Nanobody mutations against a RelE/ParE family toxin

Target, a type II toxin-antitoxin system RelE/ParE family toxin from a Microbacteriaceae bacterium: MLDSPEWTLEWSLKADRQIRKLDKSVVQRVLRKLEWLKQNPNPRELLTELKDNWAGCYRLRIQEYRVILEILEGTHTLLVLEVGHRKDIYSDQ

Starting binder, a 120-residue nanobody (VHH): QVQLVESGGGLVQAGGSLRLSCAASGSTSNINFKGWYRQAPGKQREVVATSIILFLFDYADSVKGRFTISRDNDKNTVDLQMNNLKPEDTADYYCRARLEEGVRNRYDYWGQGTQVTVSS

Computed backbone of the complex, before any changes:
Amino acid sequence: MLDSPEWTLEWSLKADRQIRKLDKSVVQRVLRKLEWLKQNPNPRELLTELKDNWAGCYRLRIQEYRVILEILEGTHTLLVLEVGHRKDIYSDQ
Amino acid sequence: QVQLVESGGGLVQAGGSLRLSCAASGSTSNINFKGWYRQAPGKQREVVATSIILFLFDYADSVKGRFTISRDNDKNTVDLQMNNLKPEDTADYYCRARLEEGVRNRYDYWGQGTQVTVSS
């Protein structure tokens, strides 16, 4: 690692429940992508910043699926807030 | 409010076992247990076991194969089974949980701790 240690992943209770409902193959793709993300010292560069109700959060895109994250700089943590199909994720306001 | 209470600590000889329990009380419908931590005298608090996803936990290398977390959703408790204890396991043990009241309302809670002493 050049400048910082690997990021820590944490999961919200809602994201935990959501990922349990996904097919195994989708779960594996999501977990692989998150592993790749946490190994990058600057994960913001790999994410899309969200607006409006999700201002201050970030999105990771995996085909038709989305992971919504918060970046907690103080604890070097990527907090997974939600995971699911793109049409399900954006229905929560 | 949520309160976390650890129990099960005590004095045990090396090679012995203890089972710690962390119970949550209060307004607990959305409690997300995050794991167990410990702090030995003169050292910083360290991770013993923390959640990865679902009910999967990642254990510190020093305790792998000896410590096991289990959860009882009905009793709203998380237990730590500690086997083959060593003097270096001597520490105060703390439970951590997060109360999640919506997507972005989160409150971390720590228990008051339970003391484990392992004599040689």

The site centres on the target strand carrying Glu10 and Trp11. On one side, the binder's CDR2 lies against a helical patch formed by target Ile19, Arg20 and Leu31. On the other, CDR3 reaches across target Glu70, Leu79 and Leu81 to the loop from Asn53 to Cys57.

Numbering is sequential along each chain and follows no antibody scheme. All mutations are in the binder, and each mutant is built on and compared with the baseline, the best design so far. Structures and effects on binding are a prediction model's estimates, and none is measured.

1. R96Q and R106I replace two CDR3 arginines. Arg96 forms a salt bridge with target Glu10, while Arg106 pairs with target Glu70 and rests on Leu79. Per the model, the mutations probably lower affinity sharply. The mutant has no reliable placement, plausibly because it gives up partners for both glutamates at once.

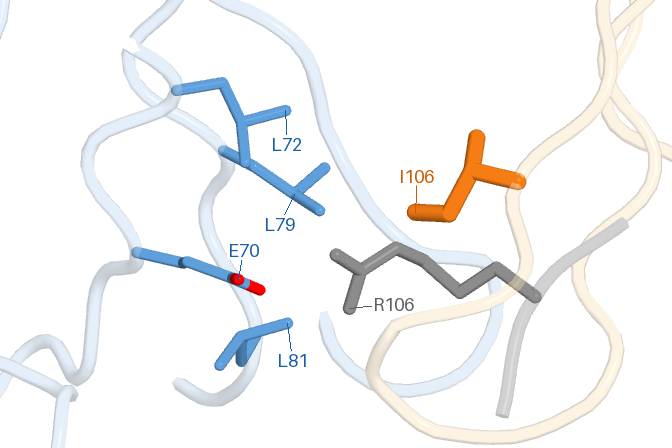
R106I, with the old side chain gray, the new one orange, and target Glu70, Leu72, Leu79 and Leu81 blue. In every panel, a dashed line is a polar contact in that particular model; the text counts only contacts that most of the models share.

2. E100L and R104N alter CDR3. Glu100 lies against target Ser12 and Leu13, hydrogen bonding to the latter's backbone; Arg104 bonds to the backbone of target Asn53 and Ala55 and touches Cys57. Predicted affinity flag: far down. No dependable pose emerges. Leucine's side chain cannot hydrogen bond, and asparagine may fall short of the loop.

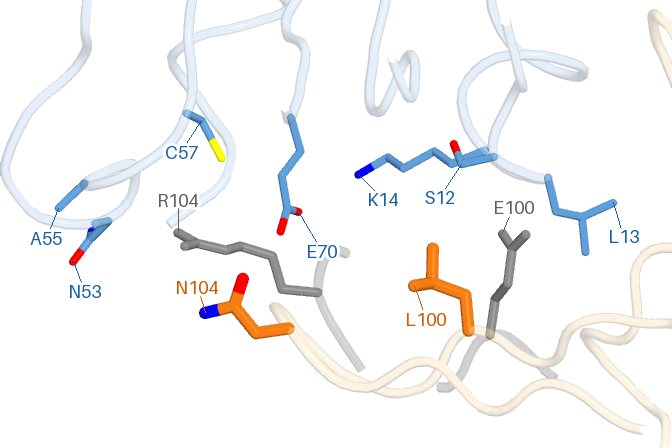
R104N and E100L, laid onto the earlier design's pose, near target Ser12, Leu13, Asn53, Ala55 and Cys57.

3. I52V trims a CDR2 residue that grazes target Trp11, and R98K changes a CDR3 salt-bridge partner of target Glu10. The modelled interaction loses strength against the baseline. Val52 still grazes and Lys98 keeps the bridge, so the contacts do not explain the loss.

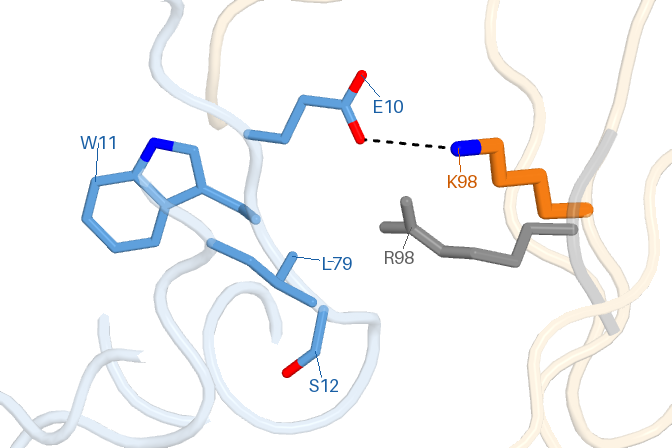
R98K beside target Glu10, Trp11, Ser12 and Leu79.

4. N30I changes a CDR1 residue that brushes target Leu13, and V103T one that sits on target Trp54 and Leu81. Per the model, the pair probably lowers affinity. The pose is uncertain. Threonine's hydroxyl may suit that hydrophobic surface poorly, though N30I could also contribute.

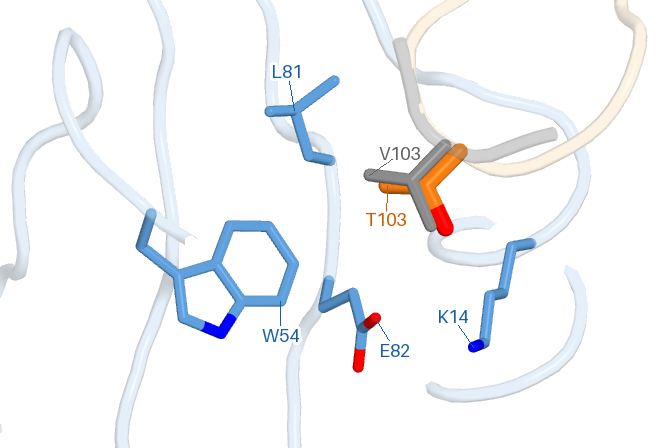
V103T near target Lys14, Trp54, Leu81 and Glu82.

5. I53L and R106Y touch both sides of the site. Ile53 contacts target Trp11 and Leu31; Arg106 contacts target Glu70 and Leu79. Predicted affinity flag: up, and both mutations enter the baseline. Leu53 lies on target Trp11 and Asp16. Tyr106 hydrogen bonds to target Glu70 and lies against it and Leu79, so a hydroxyl and ring may stand in for the charge. Neither mutation can be credited alone.

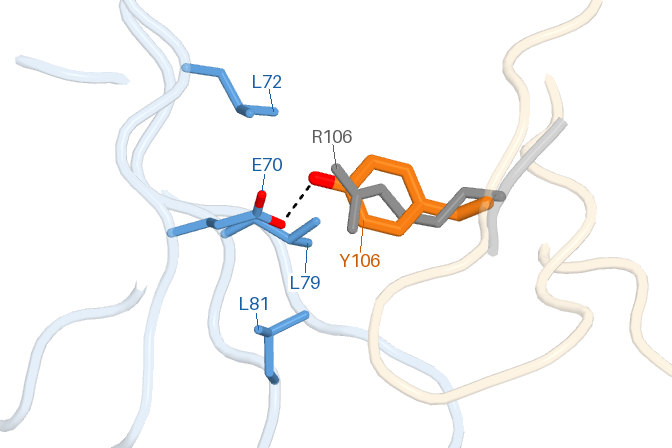
R106Y with target Glu70, Leu72, Leu79 and Leu81.

6. K34R changes a residue resting on target Glu10, and L53T one resting on target Trp11 and Asp16. The computed interaction is weaker than the baseline's. Arg34 adds a salt bridge to target Glu10, while Thr53 keeps only Trp11 and binder Leu54 takes up packing on target Asp16. Lost hydrophobic bulk at 53 may outweigh the new bridge.

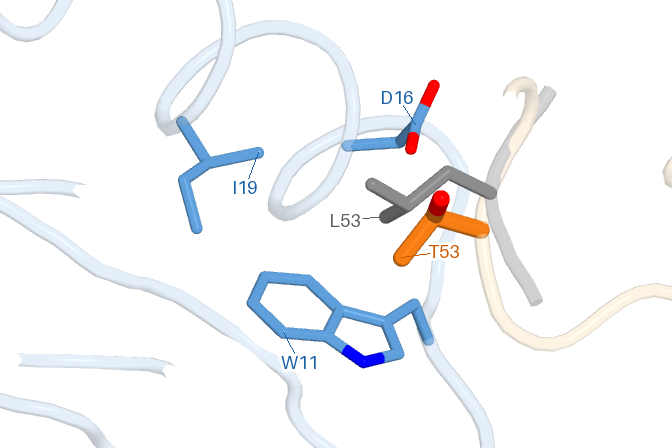
L53T against target Trp11, Asp16 and Ile19.

7. F55D replaces a ring lying on target Arg20. R104P replaces a side chain that touches target Trp54, Cys57 and Leu81 and bonds to the Ala55 backbone. Per the model, affinity probably changes little, and the baseline stays. Pro104 has no lasting contact, but Asp55 forms a salt bridge with target Arg20. Binder Leu54 gains packing on target Leu13 and Asp16, and binder Arg98 on target Leu79. These gains may offset the loss.

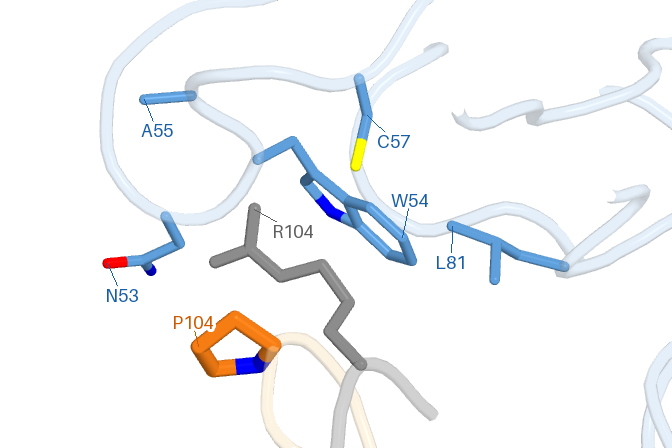
R104P by target Asn53, Trp54, Ala55, Cys57 and Leu81.

8. R98H and R104S replace the arginines that respectively pair with target Glu10 and hold the target loop around Ala55. Predicted affinity flag: far down. The model cannot place this mutant with confidence. Both replacements are shorter and largely uncharged, which may loosen two attachments together.

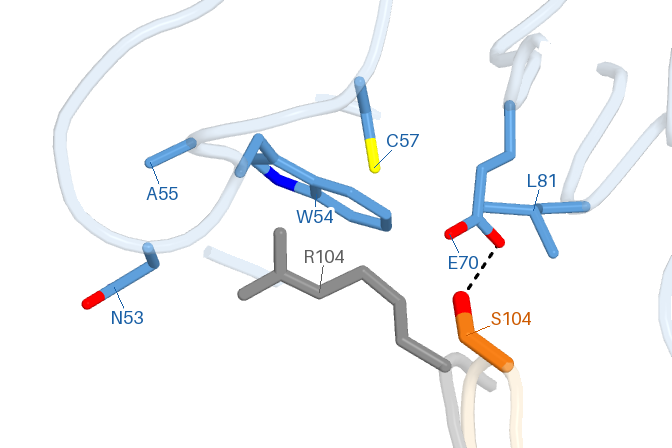
R104S with target Asn53, Trp54, Ala55, Cys57 and Glu70.

9. I31A shortens a residue that skims target Leu13, and R96I replaces a salt-bridge partner of target Glu10. The modelled interaction loses a great deal of strength against the baseline. No trustworthy pose results. The missing Arg96 charge is the likelier cause, although Ile31 may help shape CDR1.

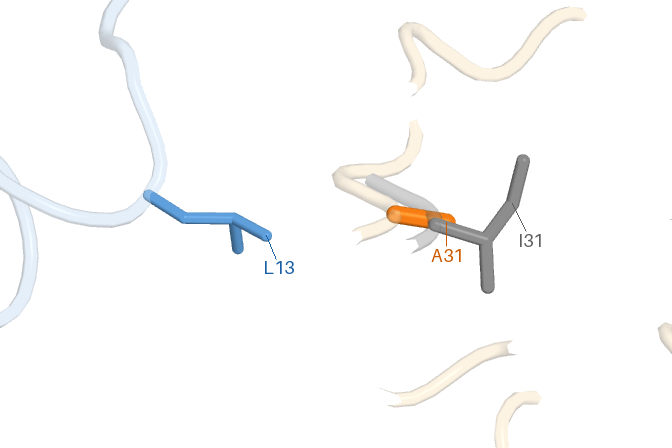
I31A next to target Leu13.

10. R98Y replaces the other arginine paired with target Glu10, and V103N a valine touching target Lys14, Trp54 and Leu81. Per the model, affinity probably falls steeply. The placement is unresolved; a lost ion pair and a polar amide on a largely hydrophobic patch could both matter.

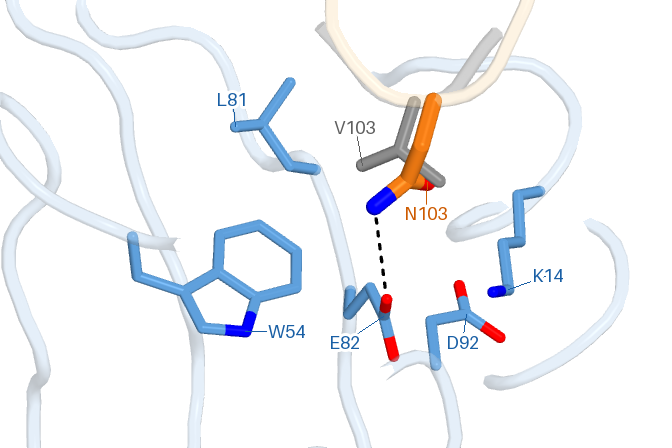
V103N among target Lys14, Trp54, Leu81 and Glu82.

11. L53I and L54I exchange two CDR2 leucines for their isomer. Leu53 lies on target Trp11 and Asp16, and Leu54 makes a backbone hydrogen bond to that aspartate. Predicted affinity flag: down. Ile53 trades target Asp16 for Ile19, while Ile54 keeps its bond and touches target Arg20. Branching nearer the backbone may fit less well, but the contacts show no clear cause.

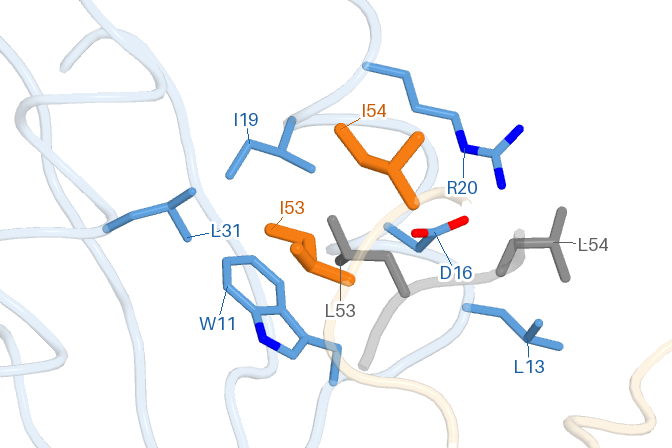
L53I and L54I with target Trp11, Asp16, Ile19 and Arg20.

12. N30G and I52P change residues in glancing contact with target Leu13 and Trp11, respectively. The modelled interaction gains strength over the baseline, and both are carried forward. Gly30 still only brushes its neighbour, and Pro52 skims target Leu9, Trp11 and Asp16, but binder Phe55 now reaches target Ile19 and Val27. Glycine's flexibility or proline's rigidity may seat the loops better.

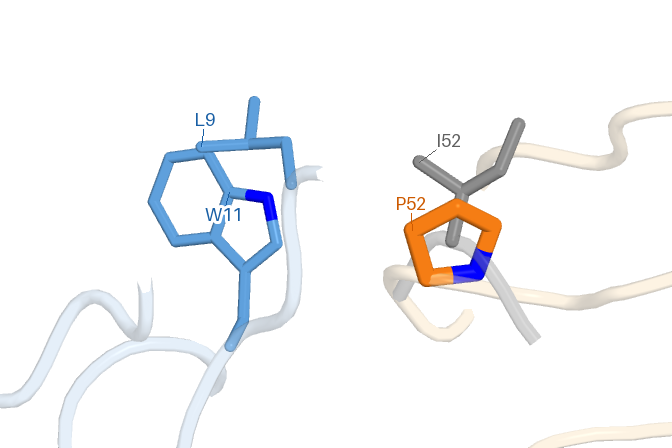
I52P beside target Leu9 and Trp11.

13. R98V replaces an arginine bonded to target Glu10 and the Trp11 backbone. Y106R replaces a tyrosine bonded to target Glu70 and lying on Leu72 and Leu79. Per the model, affinity is probably about unchanged, and the baseline stands. Val98 makes no stable contact, but Arg106 pairs with target Glu10 and touches Leu79, apparently taking over the role of binder Arg98.

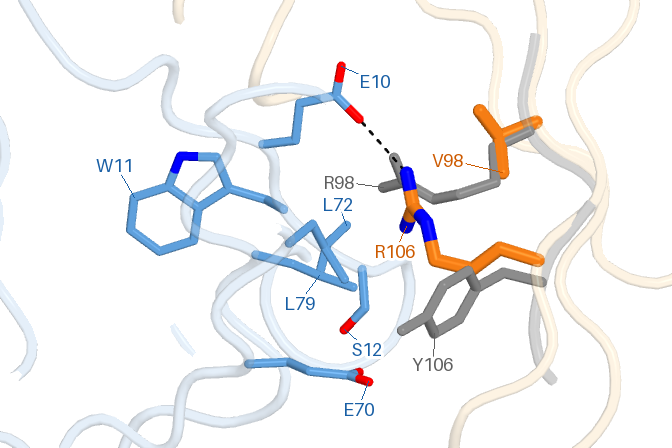
Y106R and R98V with target Glu10, Trp11, Glu70, Leu72 and Leu79.

14. L53I changes the leucine on target Trp11, Asp16 and Ile19. R104L replaces an arginine that bonds to the target Ala55 backbone, touches Cys57 and now pairs with Glu70. Predicted affinity flag: far down. Ile53 keeps the same partners, whereas Leu104 only rests on target Cys57 and Leu81. The lost polar bonds are the likelier cause, with no evident compensation of the kind seen in mutant 7.

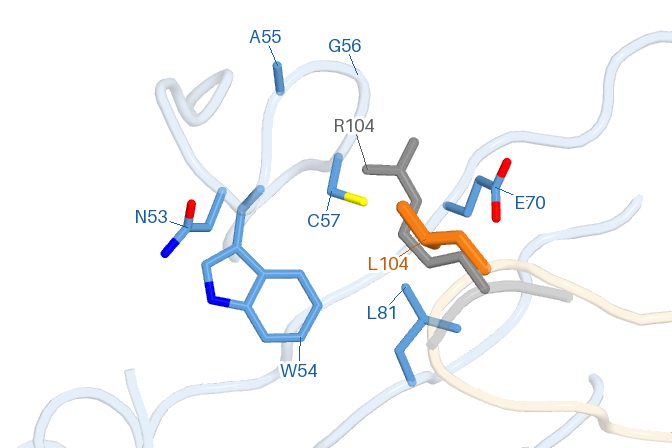
R104L near target Ala55, Cys57, Glu70 and Leu81.

15. P52F enlarges a residue that grazes target Leu9 and Trp11, and R96S shortens a salt-bridge partner of target Glu10. The computed interaction is far weaker than the baseline's. Phe52 lies on target Trp11 and Ser96 has no lasting contact. Binder Lys34 pairs with target Glu10 but releases the Trp11 backbone, and binder Phe55 leaves target Ile19 and Val27. Both lost charge and a shifted CDR2 may contribute.

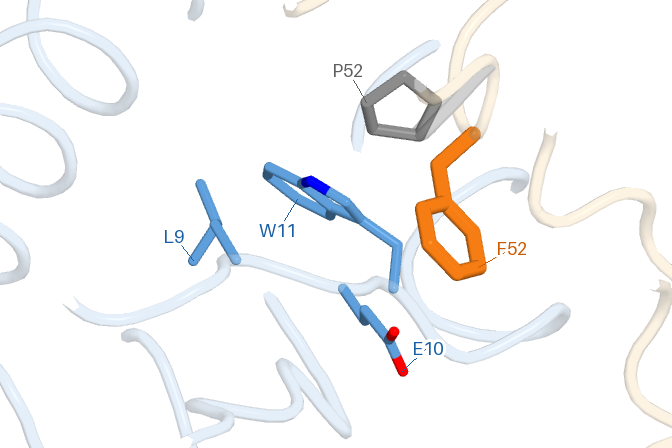
P52F alongside target Leu9, Glu10 and Trp11.

16. L54R changes a residue that makes a backbone hydrogen bond to target Asp16 and leans on Arg20; Y107E changes one with no stable target contact. Per the model, the pair probably boosts affinity, and both join the baseline. Arg54 keeps the bond and adds packing and a salt bridge with target Asp16, despite the like charge of nearby Arg20. Binder Val103 regains target Leu81. The bridge is a plausible cause, though Glu107, also without steady contact, could act indirectly.

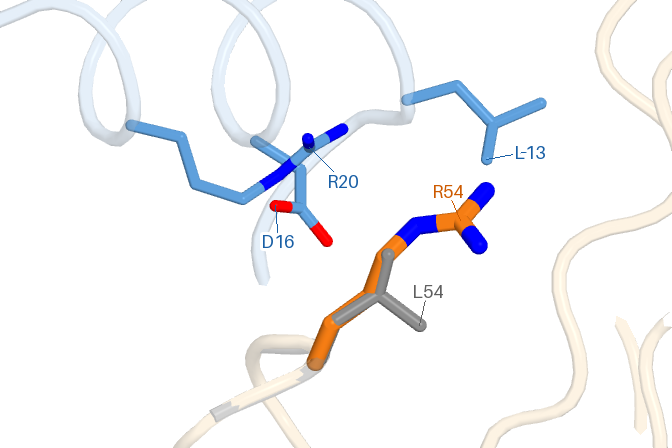
L54R with target Leu13, Asp16 and Arg20.

17. R98M replaces an arginine paired with target Glu10, and R104K one that engages target Trp54, Ala55, Cys57 and Glu70. Predicted affinity flag: far down. Met98 rests on target Leu79, and Lys104 holds the loop but loses target Glu70. Binder Phe55 and Val103 lose target Val27 and Leu81, respectively. A new bridge from binder Lys34 to target Glu10 seems unable to make up for the two lost.

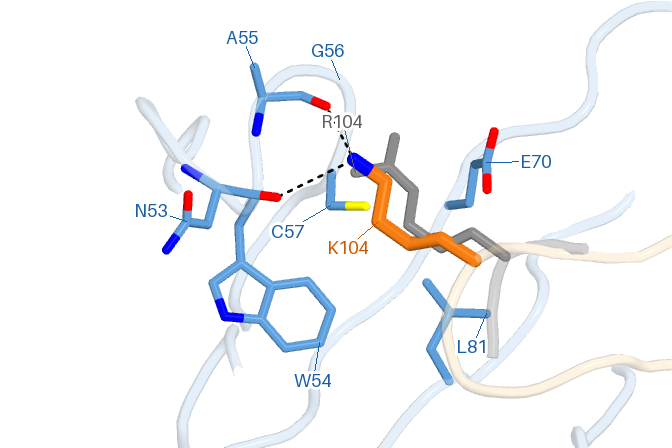
R104K by target Asn53, Trp54, Ala55, Cys57 and Glu70.

18. R54Y replaces the arginine paired with target Asp16, and F55Y the ring on target Ile19, Arg20 and Val27. The modelled interaction roughly keeps the strength of the baseline, which is retained. Tyr54 preserves only the backbone bond, and Tyr55 only the contact with target Arg20. Binder Leu53 and Leu56 lose target Ile19 and Leu31, respectively. The contacts do not explain why this costs so little.

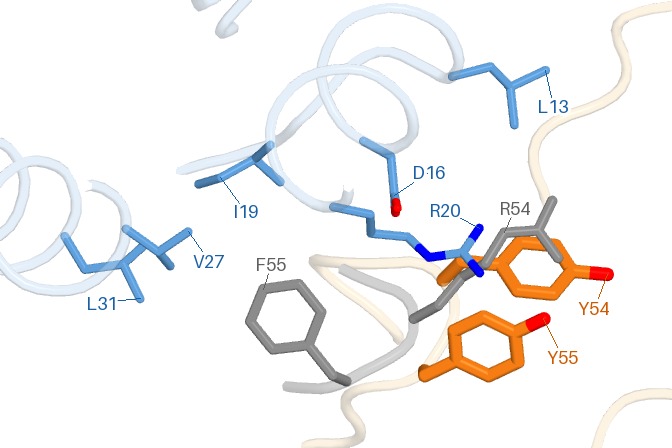
F55Y and R54Y with target Asp16, Ile19, Arg20, Val27 and Leu31.

19. P52I replaces the proline skimming target Leu9 and Trp11, and Y106G the tyrosine that bonds to target Glu70 and covers Leu79. Per the model, affinity probably drops sharply. Ile52 only brushes target Trp11, and Gly106 has no stable contact. Binder Arg54 loses its salt bridge and Phe55 again leaves target Ile19 and Val27. This suggests that proline positions CDR2, although the missing tyrosine may matter as much.

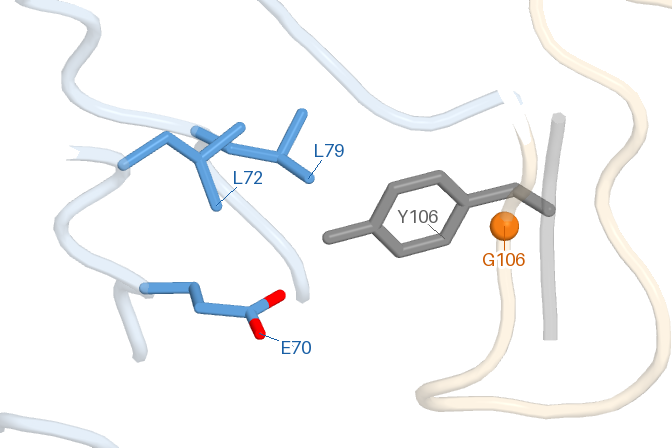
Y106G near target Glu70, Leu72 and Leu79.

The best design overall is mutant 16, carrying N30G, I52P, I53L, L54R, R106Y and Y107E. It is predicted to bind far better than the start, with moderate confidence in the modelled interface.

Final sequence: QVQLVESGGGLVQAGGSLRLSCAASGSTSGINFKGWYRQAPGKQREVVATSPLRFLFDYADSVKGRFTISRDNDKNTVDLQMNNLKPEDTADYYCRARLEEGVRNYEDYWGQGTQVTVSS

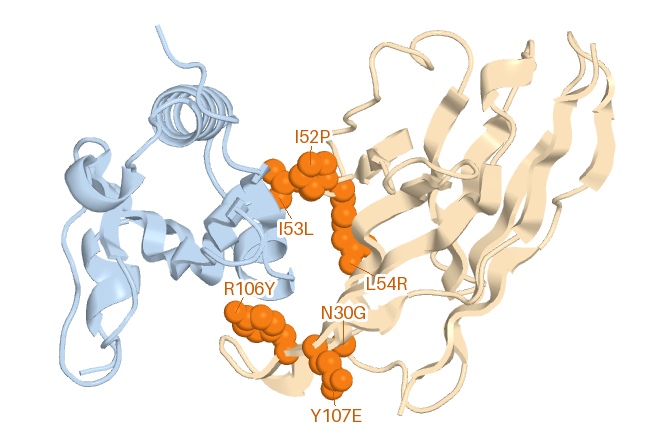
The final complex, with the target pale blue, the binder pale orange and side chains that differ from the start as orange spheres.

The predictions favor arginines facing target Glu10, supplied by binder positions 96 and 98. Every mutant lacking either fares worse, except where Arg106 takes over the bridge. Elsewhere in CDR3 they favor a small hydrophobic Val103 on target Trp54 and Leu81, a long Arg104 spanning the target Ala55 backbone and Glu70, and a Tyr106 that bonds to target Glu70 while covering Leu79. Binder Asn32, Lys34 and Glu100 add hydrogen bonds to the target backbone at Trp11 and Leu13.

In CDR2, the predictions favor Pro52, probably for loop shape, with hydrophobic Leu53, Phe55 and Leu56 against target Trp11 and the helical patch, and binder Arg54 beside target Asp16. Positions 54 and 55 appear fairly tolerant.

The predictions argue against removing a CDR3 arginine without a compensating contact, treating lysine as its equal, placing polar residues at 103 or beta-branched ones at 53, and stripping the side chain from 106. Since every mutant changes two residues, each single-position preference remains an inference.